The target is a bacterial MPN domain-containing protein, or possibly one domain of it.

Target sequence: MTVRENMKESLKNSKDVNTIMREIYNQVSEQDRSKEHFWILELNTKNQINYIELVSLGSLNTSPVHPREVFKIAIMKDTASIIACHNHPSGDTHPSVDDITITKRLQEAGKIIGINLIDHLIIADGKYYSLMENGLINN

The starting design is a 93-residue minibinder: QYVLEPFADLARRRGRRGEHPRFELPADFLDAVRAAADDDDDDPDLPTVIRAPDGYKLVLFPDDDPDEFFLVVSPPGDDNPIDYAAEVRLRPQ

Predicted structure:
């Protein structure tokens, strides 16, 4: 099943997000698999994924994610809500301080403009961590 | 006096194609923008919210250029759909 076919389904939980994003990450070139990818999933009002955008490639320290760019894209795409996702090449899914900081920034900016951050997933080989499931995002 | 001049439209929900909204800026607009930029406890990536005299909400996201912003405009009220969004430049008139 293609990523496009999976995007037609309404998301029910963080496992649905992980399934889709793992498939996308598996298609990343071998050269880039050692880098952090930061994606924004852009949802409609039915919680279906309309678009998945790669907004940063490299670590958050070297290629920071800026809320203005995230929400610029979301507004251009007529997005109702967003989900963030990034990978940890190390295999450890625990959020870093930088991961928590960008999550809070996206959440605060989203509340101001009315395009909420639903969740932030950290994916690694064989596992994922949902900030929403672990109480770090309250909607 | 200053104006916000759009230079790249990103979204328009209302109004005619090709028309750029013009806003009366509040008298304290520059002070509010400068205060938000210099705030010790603010996140530099968080937007500044400014209420225009007609009640419109202007949400300004900063850019690396201090005179450029990503602007999001919403009508008066609490459940505000976005009417307009653009990259804008602050210019003296």
């Amino acid at each position: 099943m293609t990523v496009r076919e999976n995007m037609k389904e309404s998301l029910k939980n963080s496992k649905d997000v992980n399934t889709i994003m793992r498939e996308i990450y598996n298609q990343v070139s071998e050269q880039d698999r050692s880098k952090e990818h930061f994606w924004i999933l852009e949802l409609n009002t039915k919680n279906q994924i309309n678009y998945i955008e790669l907004v940063s490639l490299g670590s958050l320290n070297t290629s920071p994610v800026h809320p203005r760019e995230v929400f610029k894209i979301a507004i251009m795409k007529d997005t109702a809500s967003i989900i963030a996702c990034h990978n940890h090449p190390s295999g450890d899914t625990h959020p870093s301080v930088d991961d928590i900081t960008i999550t809070k920034r996206l959440q605060e900016a989203g509340k101001i403009i009315g395009i909420n951050l639903i969740d932030h997933l950290i994916i690694a080989d064989g596992k994922y961590y949902s900030l929403m499931e672990n109480g770090l995002i309250n909607n | 006096q200053y104006v916000l001049e759009p230079f790249a439209d990103l979204a328009r929900r209302r109004g005619r194609r090709g028309e750029h909204p013009r806003f009366e800026l509040p008298a304290d607009f520059l002070d509010a923008v400068r205060a938000a930029a210099d705030d010790d406890d603010d996140d530099p990536d968080l937007p500044t919210v400014i209420r225009a005299p007609d009640g419109y909400k202007l949400v300004l996201f900063p850019d690396d250029d201090p005179d450029e912003f990503f602007l999001v405009v919403s009508p008066p009220g609490d459940d505000n759909p976005i009417d307009y969004a653009a990259e804008v430049r602050l210019r003296p008139q």

The target's site is mostly helical. Hydrophobic residues such as Phe71, Ile75, Ile112 and Ile113 lie alongside the positively charged Arg68, Lys72 and Arg105 and the acidic Asp78 and Glu108. All structures and binding effects here are computed estimates that await testing by experiment. Each round is compared with the reference, the best design so far, which is initially the starting design.

## Round 1: Val72Lys

Is the Val72Lys variant worth synthesizing for tighter binding? No, it is predicted to bind far worse. In the reference, Val72 on the binder's fourth strand rests against target Ile75, whereas the variant cannot be placed reliably on the target. A charged side chain probably suits this hydrophobic contact poorly.

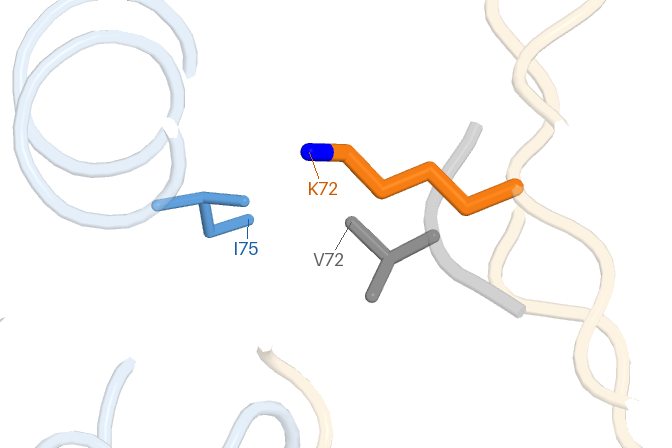
Val72Lys beside target Ile75, with the old side chain in gray, the new one in orange and the target in blue. These views use one predicted model apiece and draw its polar contacts as dashes; some don't hold up in repeat predictions, and the text doesn't count them.

## Round 2: Glu87Asp

Would Glu87Asp hurt how this binder sticks to the target? No, it is predicted to help, and the variant becomes the reference. On the fifth strand, Asp87 keeps the salt bridge to target Lys72 without packing against it as glutamate does, and binder Asp45 gains contact with target His66. The shorter side chain may hold its partner at less cost in flexibility.

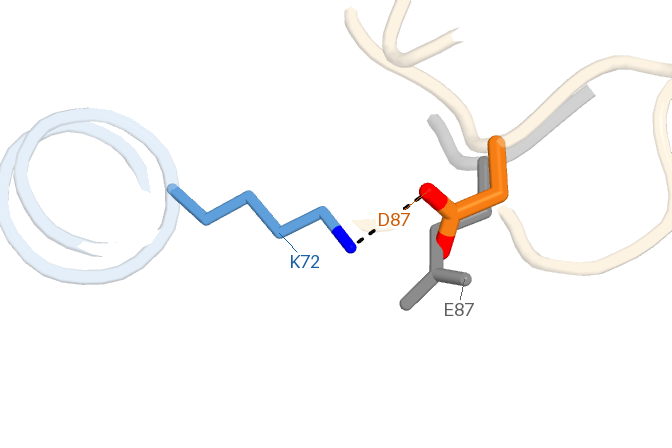
Glu87Asp with target Lys72.

## Round 3: Leu46Phe

Briefly, what does Leu46Phe do to binding? It impairs predicted binding, so leucine stays. Leu46, in a binder loop, lies against target Arg105 and Glu108, while phenylalanine meets Glu108 and Ile112. Binder Asp45 also loses target His66, and binder Phe61 loses target Ala109, suggesting that the ring unsettles the surrounding fit.

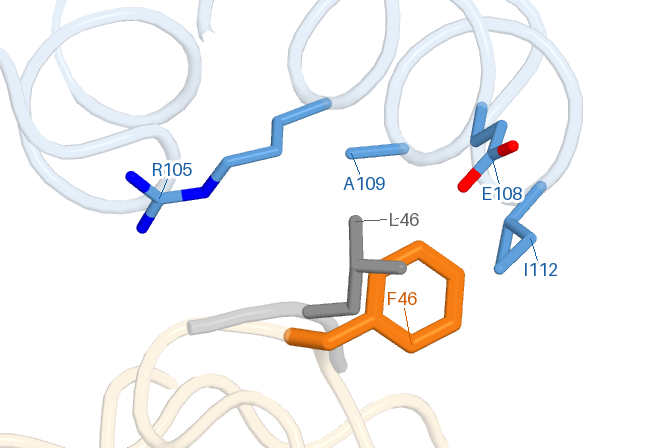
Leu46Phe among target Arg105, Glu108, Ala109 and Ile112.

## Round 4: Asp87Asn

Is Asp87Asn worth making if the goal is tighter binding? Probably not; predicted binding looks unchanged, and the reference keeps Asp87. A hydrogen bond to target Lys72 takes the place of the salt bridge, and binder Ala85 gains contact with target Ile75. A short polar partner for the lysine seems sufficient even without a charge.

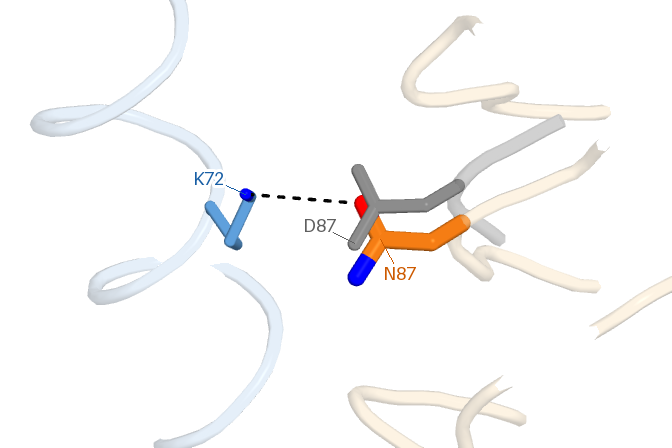
Asp87Asn with target Lys72.

## Round 5: Lys57Tyr

Would Lys57Tyr weaken the binder's hold? Yes, it is predicted to hurt greatly, and it is dropped. Lys57 on the third strand donates a hydrogen bond to the backbone of target Ile112, but tyrosine finds no lasting contact, perhaps because its rigid ring cannot follow the same path. Target Arg68 gains a salt bridge with binder Asp87 while losing its hydrogen bond to the backbone of binder Pro62.

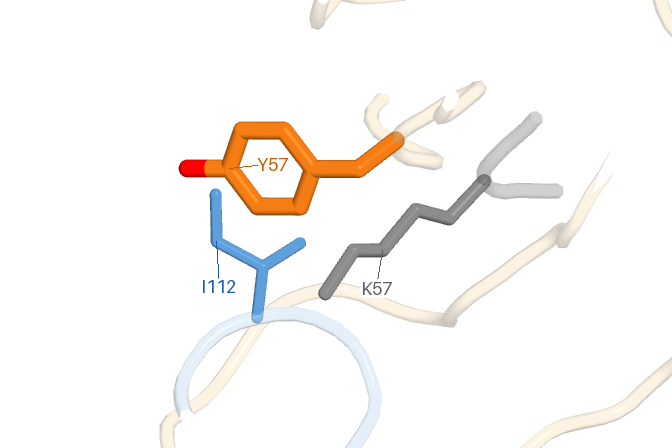
Lys57Tyr near target Ile112.

## Round 6: Ala11Arg, Leu46Tyr and Val49Ala

In brief, how do Ala11Arg, Leu46Tyr and Val49Ala together affect binding? They are predicted to impair it severely, and none is kept. In the reference, binder Ala11 touches target Ile75, Leu46 touches target Arg105 and Glu108, and Val49 touches target Ile112. The variant has no dependable bound arrangement. Disrupted hydrophobic packing is plausible, but no single replacement can be blamed.

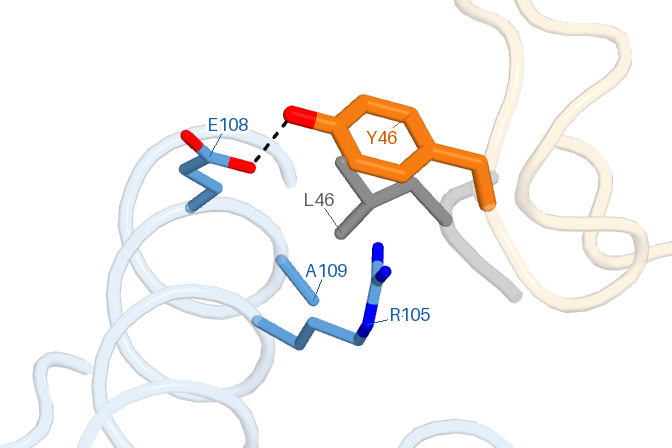
Leu46Tyr with target Arg105, Glu108 and Ala109.

## Round 7: Asp43Asn

Does Asp43Asn merit synthesis as a tighter binder? No, it is expected to bind worse, so Asp43 remains. This loop aspartate packs against target Arg105 and forms a salt bridge with it. Asparagine makes no stable contact, and binder Asp45 also stops packing against that arginine. Since the two side chains are similar in size, the charge probably matters here.

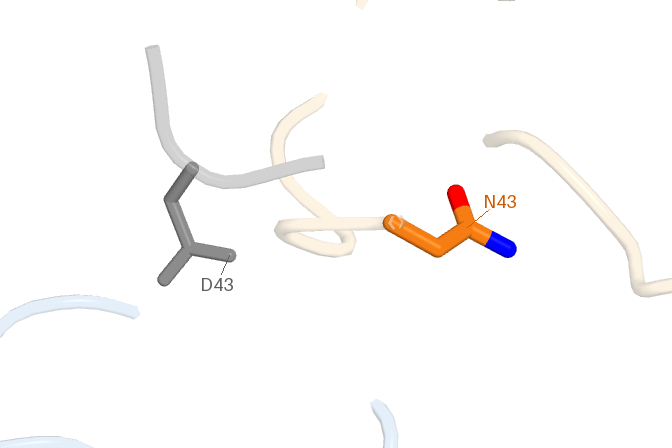
Asp43Asn, with the old binder laid onto the new pose and no target residue close enough to draw.

## Round 8: Pro47Phe

Would Pro47Phe hurt attachment to the target? Yes, it is predicted to hurt, and proline stays. Phenylalanine keeps proline's contacts with target Ala109 and Ile112 and adds Glu108, while binder His20 reaches target Lys72, Ile75 and Met76. However, the binder loses Leu10's packing on target Lys72, Asp43's salt bridge to target Arg105 and Asp45's hydrogen bond to target His66. Proline may hold the loop in a useful shape.

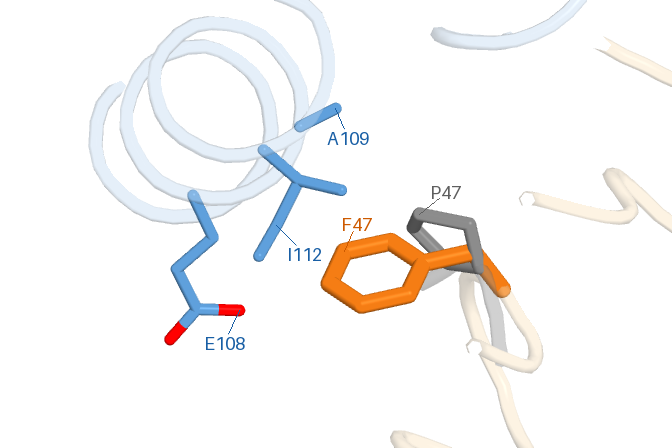
Pro47Phe beside target Glu108, Ala109 and Ile112.

## Round 9: Leu10Val, Leu46Tyr and Lys57His

In short, what do Leu10Val, Leu46Tyr and Lys57His mean for binding? Together they impair modelled binding, and the reference stands. Val10 on the first strand retains leucine's contacts with target Lys72 and Met76. Tyr46 gives up target Arg105 and only grazes Glu108 and Ile112, His57 loses the hydrogen bond to target Ile112, and binder Asp45 no longer packs against Arg105. This echoes rounds 3 and 5, though the individual effects cannot be separated.

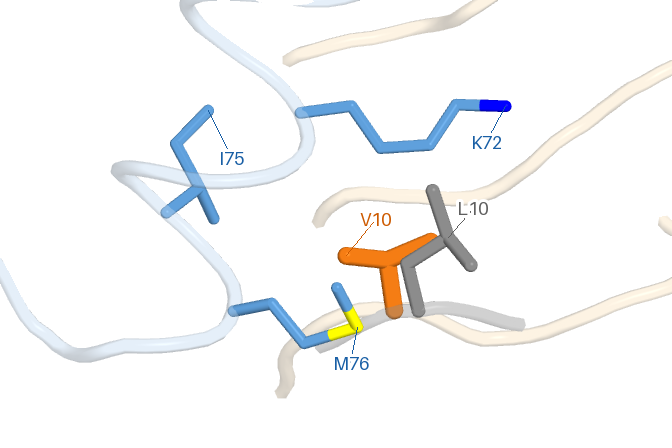
Leu10Val with target Lys72, Ile75 and Met76.

## Round 10: Arg14Tyr

Is Arg14Tyr worth synthesizing to gain affinity? Probably not; computed binding is about the same, so Arg14 stays. This binder loop position exchanges a salt bridge with target Asp78 for packing against target Ile75. The two interactions may be of similar value.

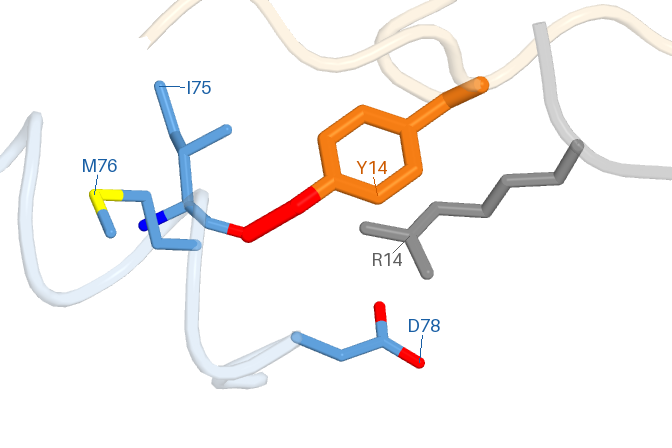
Arg14Tyr near target Ile75, Met76 and Asp78.

## Round 11: Ala11Phe

Would Ala11Phe harm binding? No, it is expected to help, and it joins Asp87 in the reference. Alanine on the first strand touches only target Ile75, while phenylalanine also reaches target Asp78. The larger side chain probably covers more of the surface around the hydrophobic isoleucine.

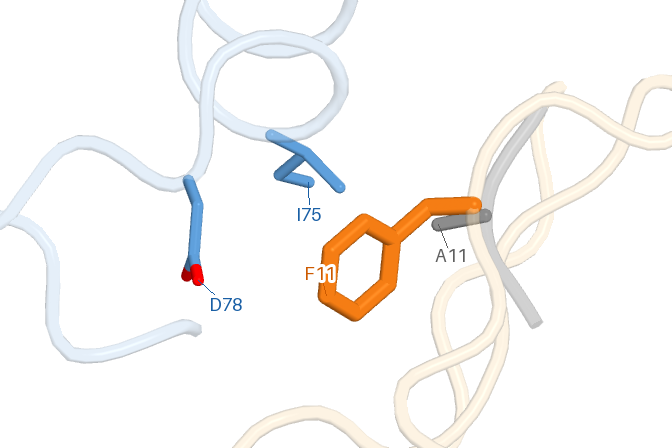
Ala11Phe with target Ile75 and Asp78.

## Round 12: Phe70Leu

Briefly, how does Phe70Leu affect binding? It sharply impairs predicted binding and is not kept. Phe70 on the fourth strand lies against target Arg68, Lys72 and Ile75, and the leucine variant yields no convincing complex. In this reference, the binder may depend on the broad ring to span the isoleucine and the hydrocarbon stems of the basic residues.

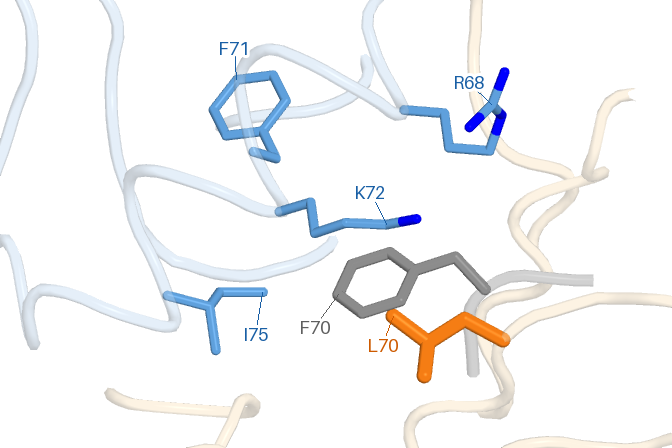
Phe70Leu laid onto the earlier design's pose, with target Arg68, Phe71, Lys72 and Ile75.

## Round 13: Phe70Ala

Is Phe70Ala worth making for a tighter hold? No, it is predicted to bind far worse, and Phe70 stays. Again the binder's position on the target is uncertain. A methyl group presumably leaves empty much of the space that the ring fills against target Arg68, Lys72 and Ile75.

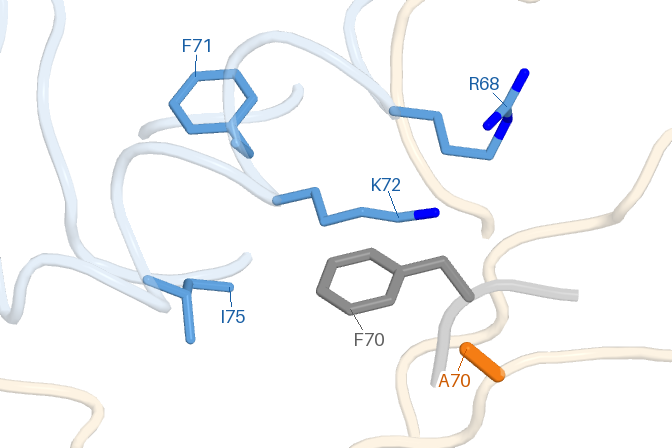
Phe70Ala laid onto the earlier design's pose, with target Arg68, Phe71, Lys72 and Ile75.

## Round 14: Asp63Glu

Would Asp63Glu hurt how the binder sticks? Yes, it is predicted to, so aspartate remains. Asp63, in a loop, both packs against target Arg68 and pairs with its charge. Glutamate bridges to target Arg68 and Lys72, and binder Asp64 also pairs with Arg68, but neither Glu63 nor binder Phe70 packs against that arginine. The added salt bridges apparently fail to repay the lost packing.

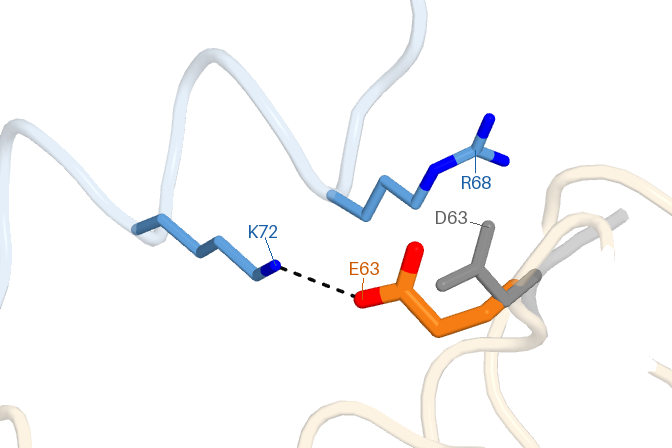
Asp63Glu with target Arg68 and Lys72.

## Round 15: Asp87Tyr

What does Asp87Tyr do to binding? It greatly impairs computed binding and is discarded. The replacement removes the acid that pairs with target Lys72, and no trustworthy bound structure emerges. Given how glutamate, aspartate and asparagine fare here, bulk is a likelier cause than lost charge.

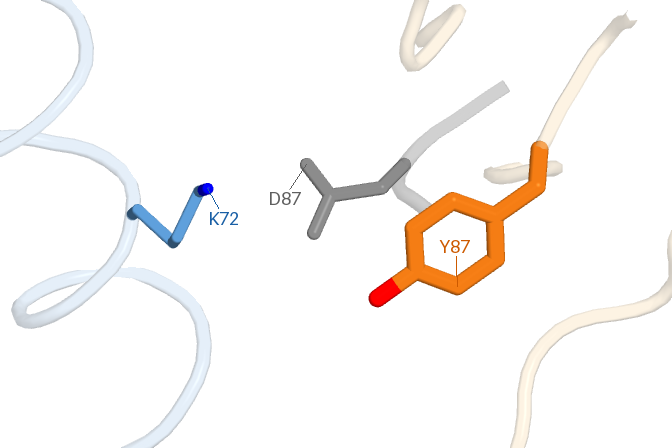
Asp87Tyr laid onto the earlier design's pose, beside target Lys72.

## Round 16: Asp43Glu

Is Asp43Glu worth synthesizing for stronger binding? No, it is expected to bind far worse, and the reference is unchanged. Glutamate only brushes target Arg105, without aspartate's salt bridge. Binder Asp45 loses its packing against target His66 and Arg105, and binder Phe11 loses target Asp78. Together with round 7, this suggests that the position needs both negative charge and short reach.

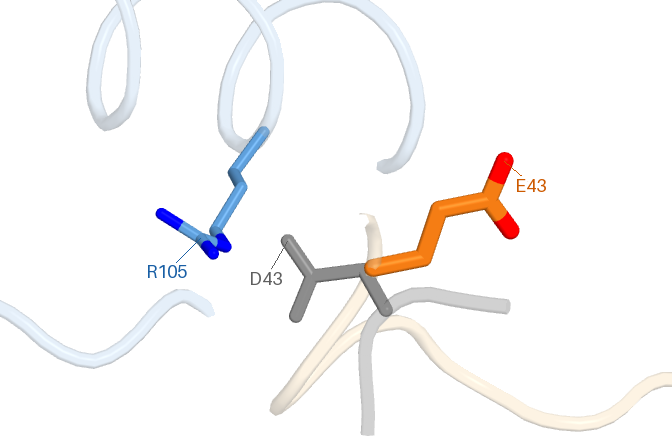
Asp43Glu near target Arg105.

## Round 17: Asp42Ala, Asp45Phe and Ser74His

Would Asp42Ala, Asp45Phe and Ser74His together hurt binding? No, they are predicted to help, and all three enter the reference. Binder position 42 has no persistent target contact before or after. Phe45 gives up aspartate's hydrogen bond to target His66 and salt bridge to Arg105, but still packs against both and Pro67.

On the fourth strand, His74 reaches target Ile113, where serine has no regular partner. Binder Val72 also gains Ile113, while binder Pro47 loses target Ala109. Broader hydrophobic coverage may explain the gain, but no replacement can be credited alone.

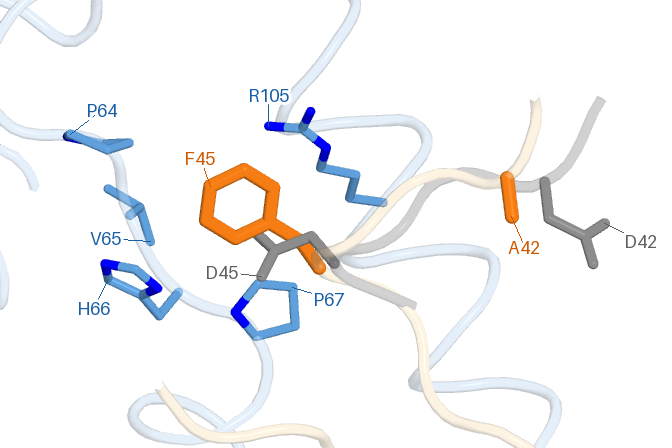
Asp45Phe and Asp42Ala with target Pro64, Val65, His66, Pro67 and Arg105.

## Round 18: Phe70Leu

Briefly, what does Phe70Leu do to binding in this reference? It has no real predicted effect, and Phe70 is retained. Leucine keeps the contacts with target Arg68 and Lys72 but loses Ile75, while binder Pro47 regains target Ala109. The contrast with round 12 suggests that the replacements from round 17 make the interface less dependent on this ring.

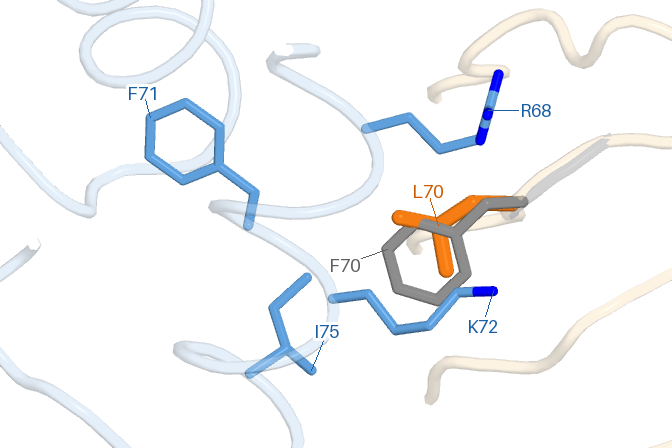
Phe70Leu among target Arg68, Phe71, Lys72 and Ile75.

## What this target wants

The best design overall comes from round 17 and carries Ala11Phe, Asp42Ala, Asp45Phe, Ser74His and Glu87Asp. It is predicted to bind far better than the starting design, with a confidently modelled interface.

Final sequence: QYVLEPFADLFRRRGRRGEHPRFELPADFLDAVRAAADDDDADPFLPTVIRAPDGYKLVLFPDDDPDEFFLVVHPPGDDNPIDYAADVRLRPQ

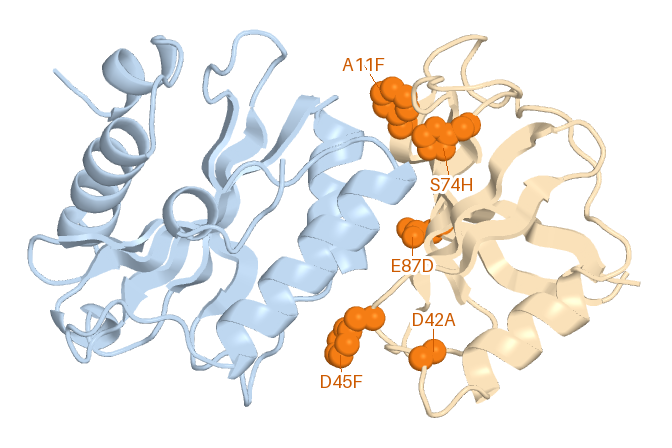
The whole final complex, with the target in pale blue, the binder in pale orange and side chains that differ from the start as orange spheres.

The predictions favor hydrophobic cover for the target's isoleucines. Binder Phe11, Phe70, Val72 and Ile82 meet target Ile75, while binder Pro47, Val49, Val59 and Phe61 cover the patch around target Ile112 and Ile113, although positions 59, 61 and 82 are untested. Binder Ala42, Phe45 and His74 are favored as a set.

Around this packing, the predictions favor short polar partners for the target's positive charges: binder Asp43 for Arg105, Asp63 for Arg68, and aspartate or asparagine at 87 for Lys72. They also favor keeping binder Lys57, with its hydrogen bond to the backbone of target Ile112.

The binder changes they disfavor are longer acids at 43, 63 or 87, loss of charge at 43, lysine at 72, and aromatic rings at 46, 47, 57 or 87. Shrinking Phe70 is risky, since leucine is tolerated there only once the three replacements from round 17 are in place.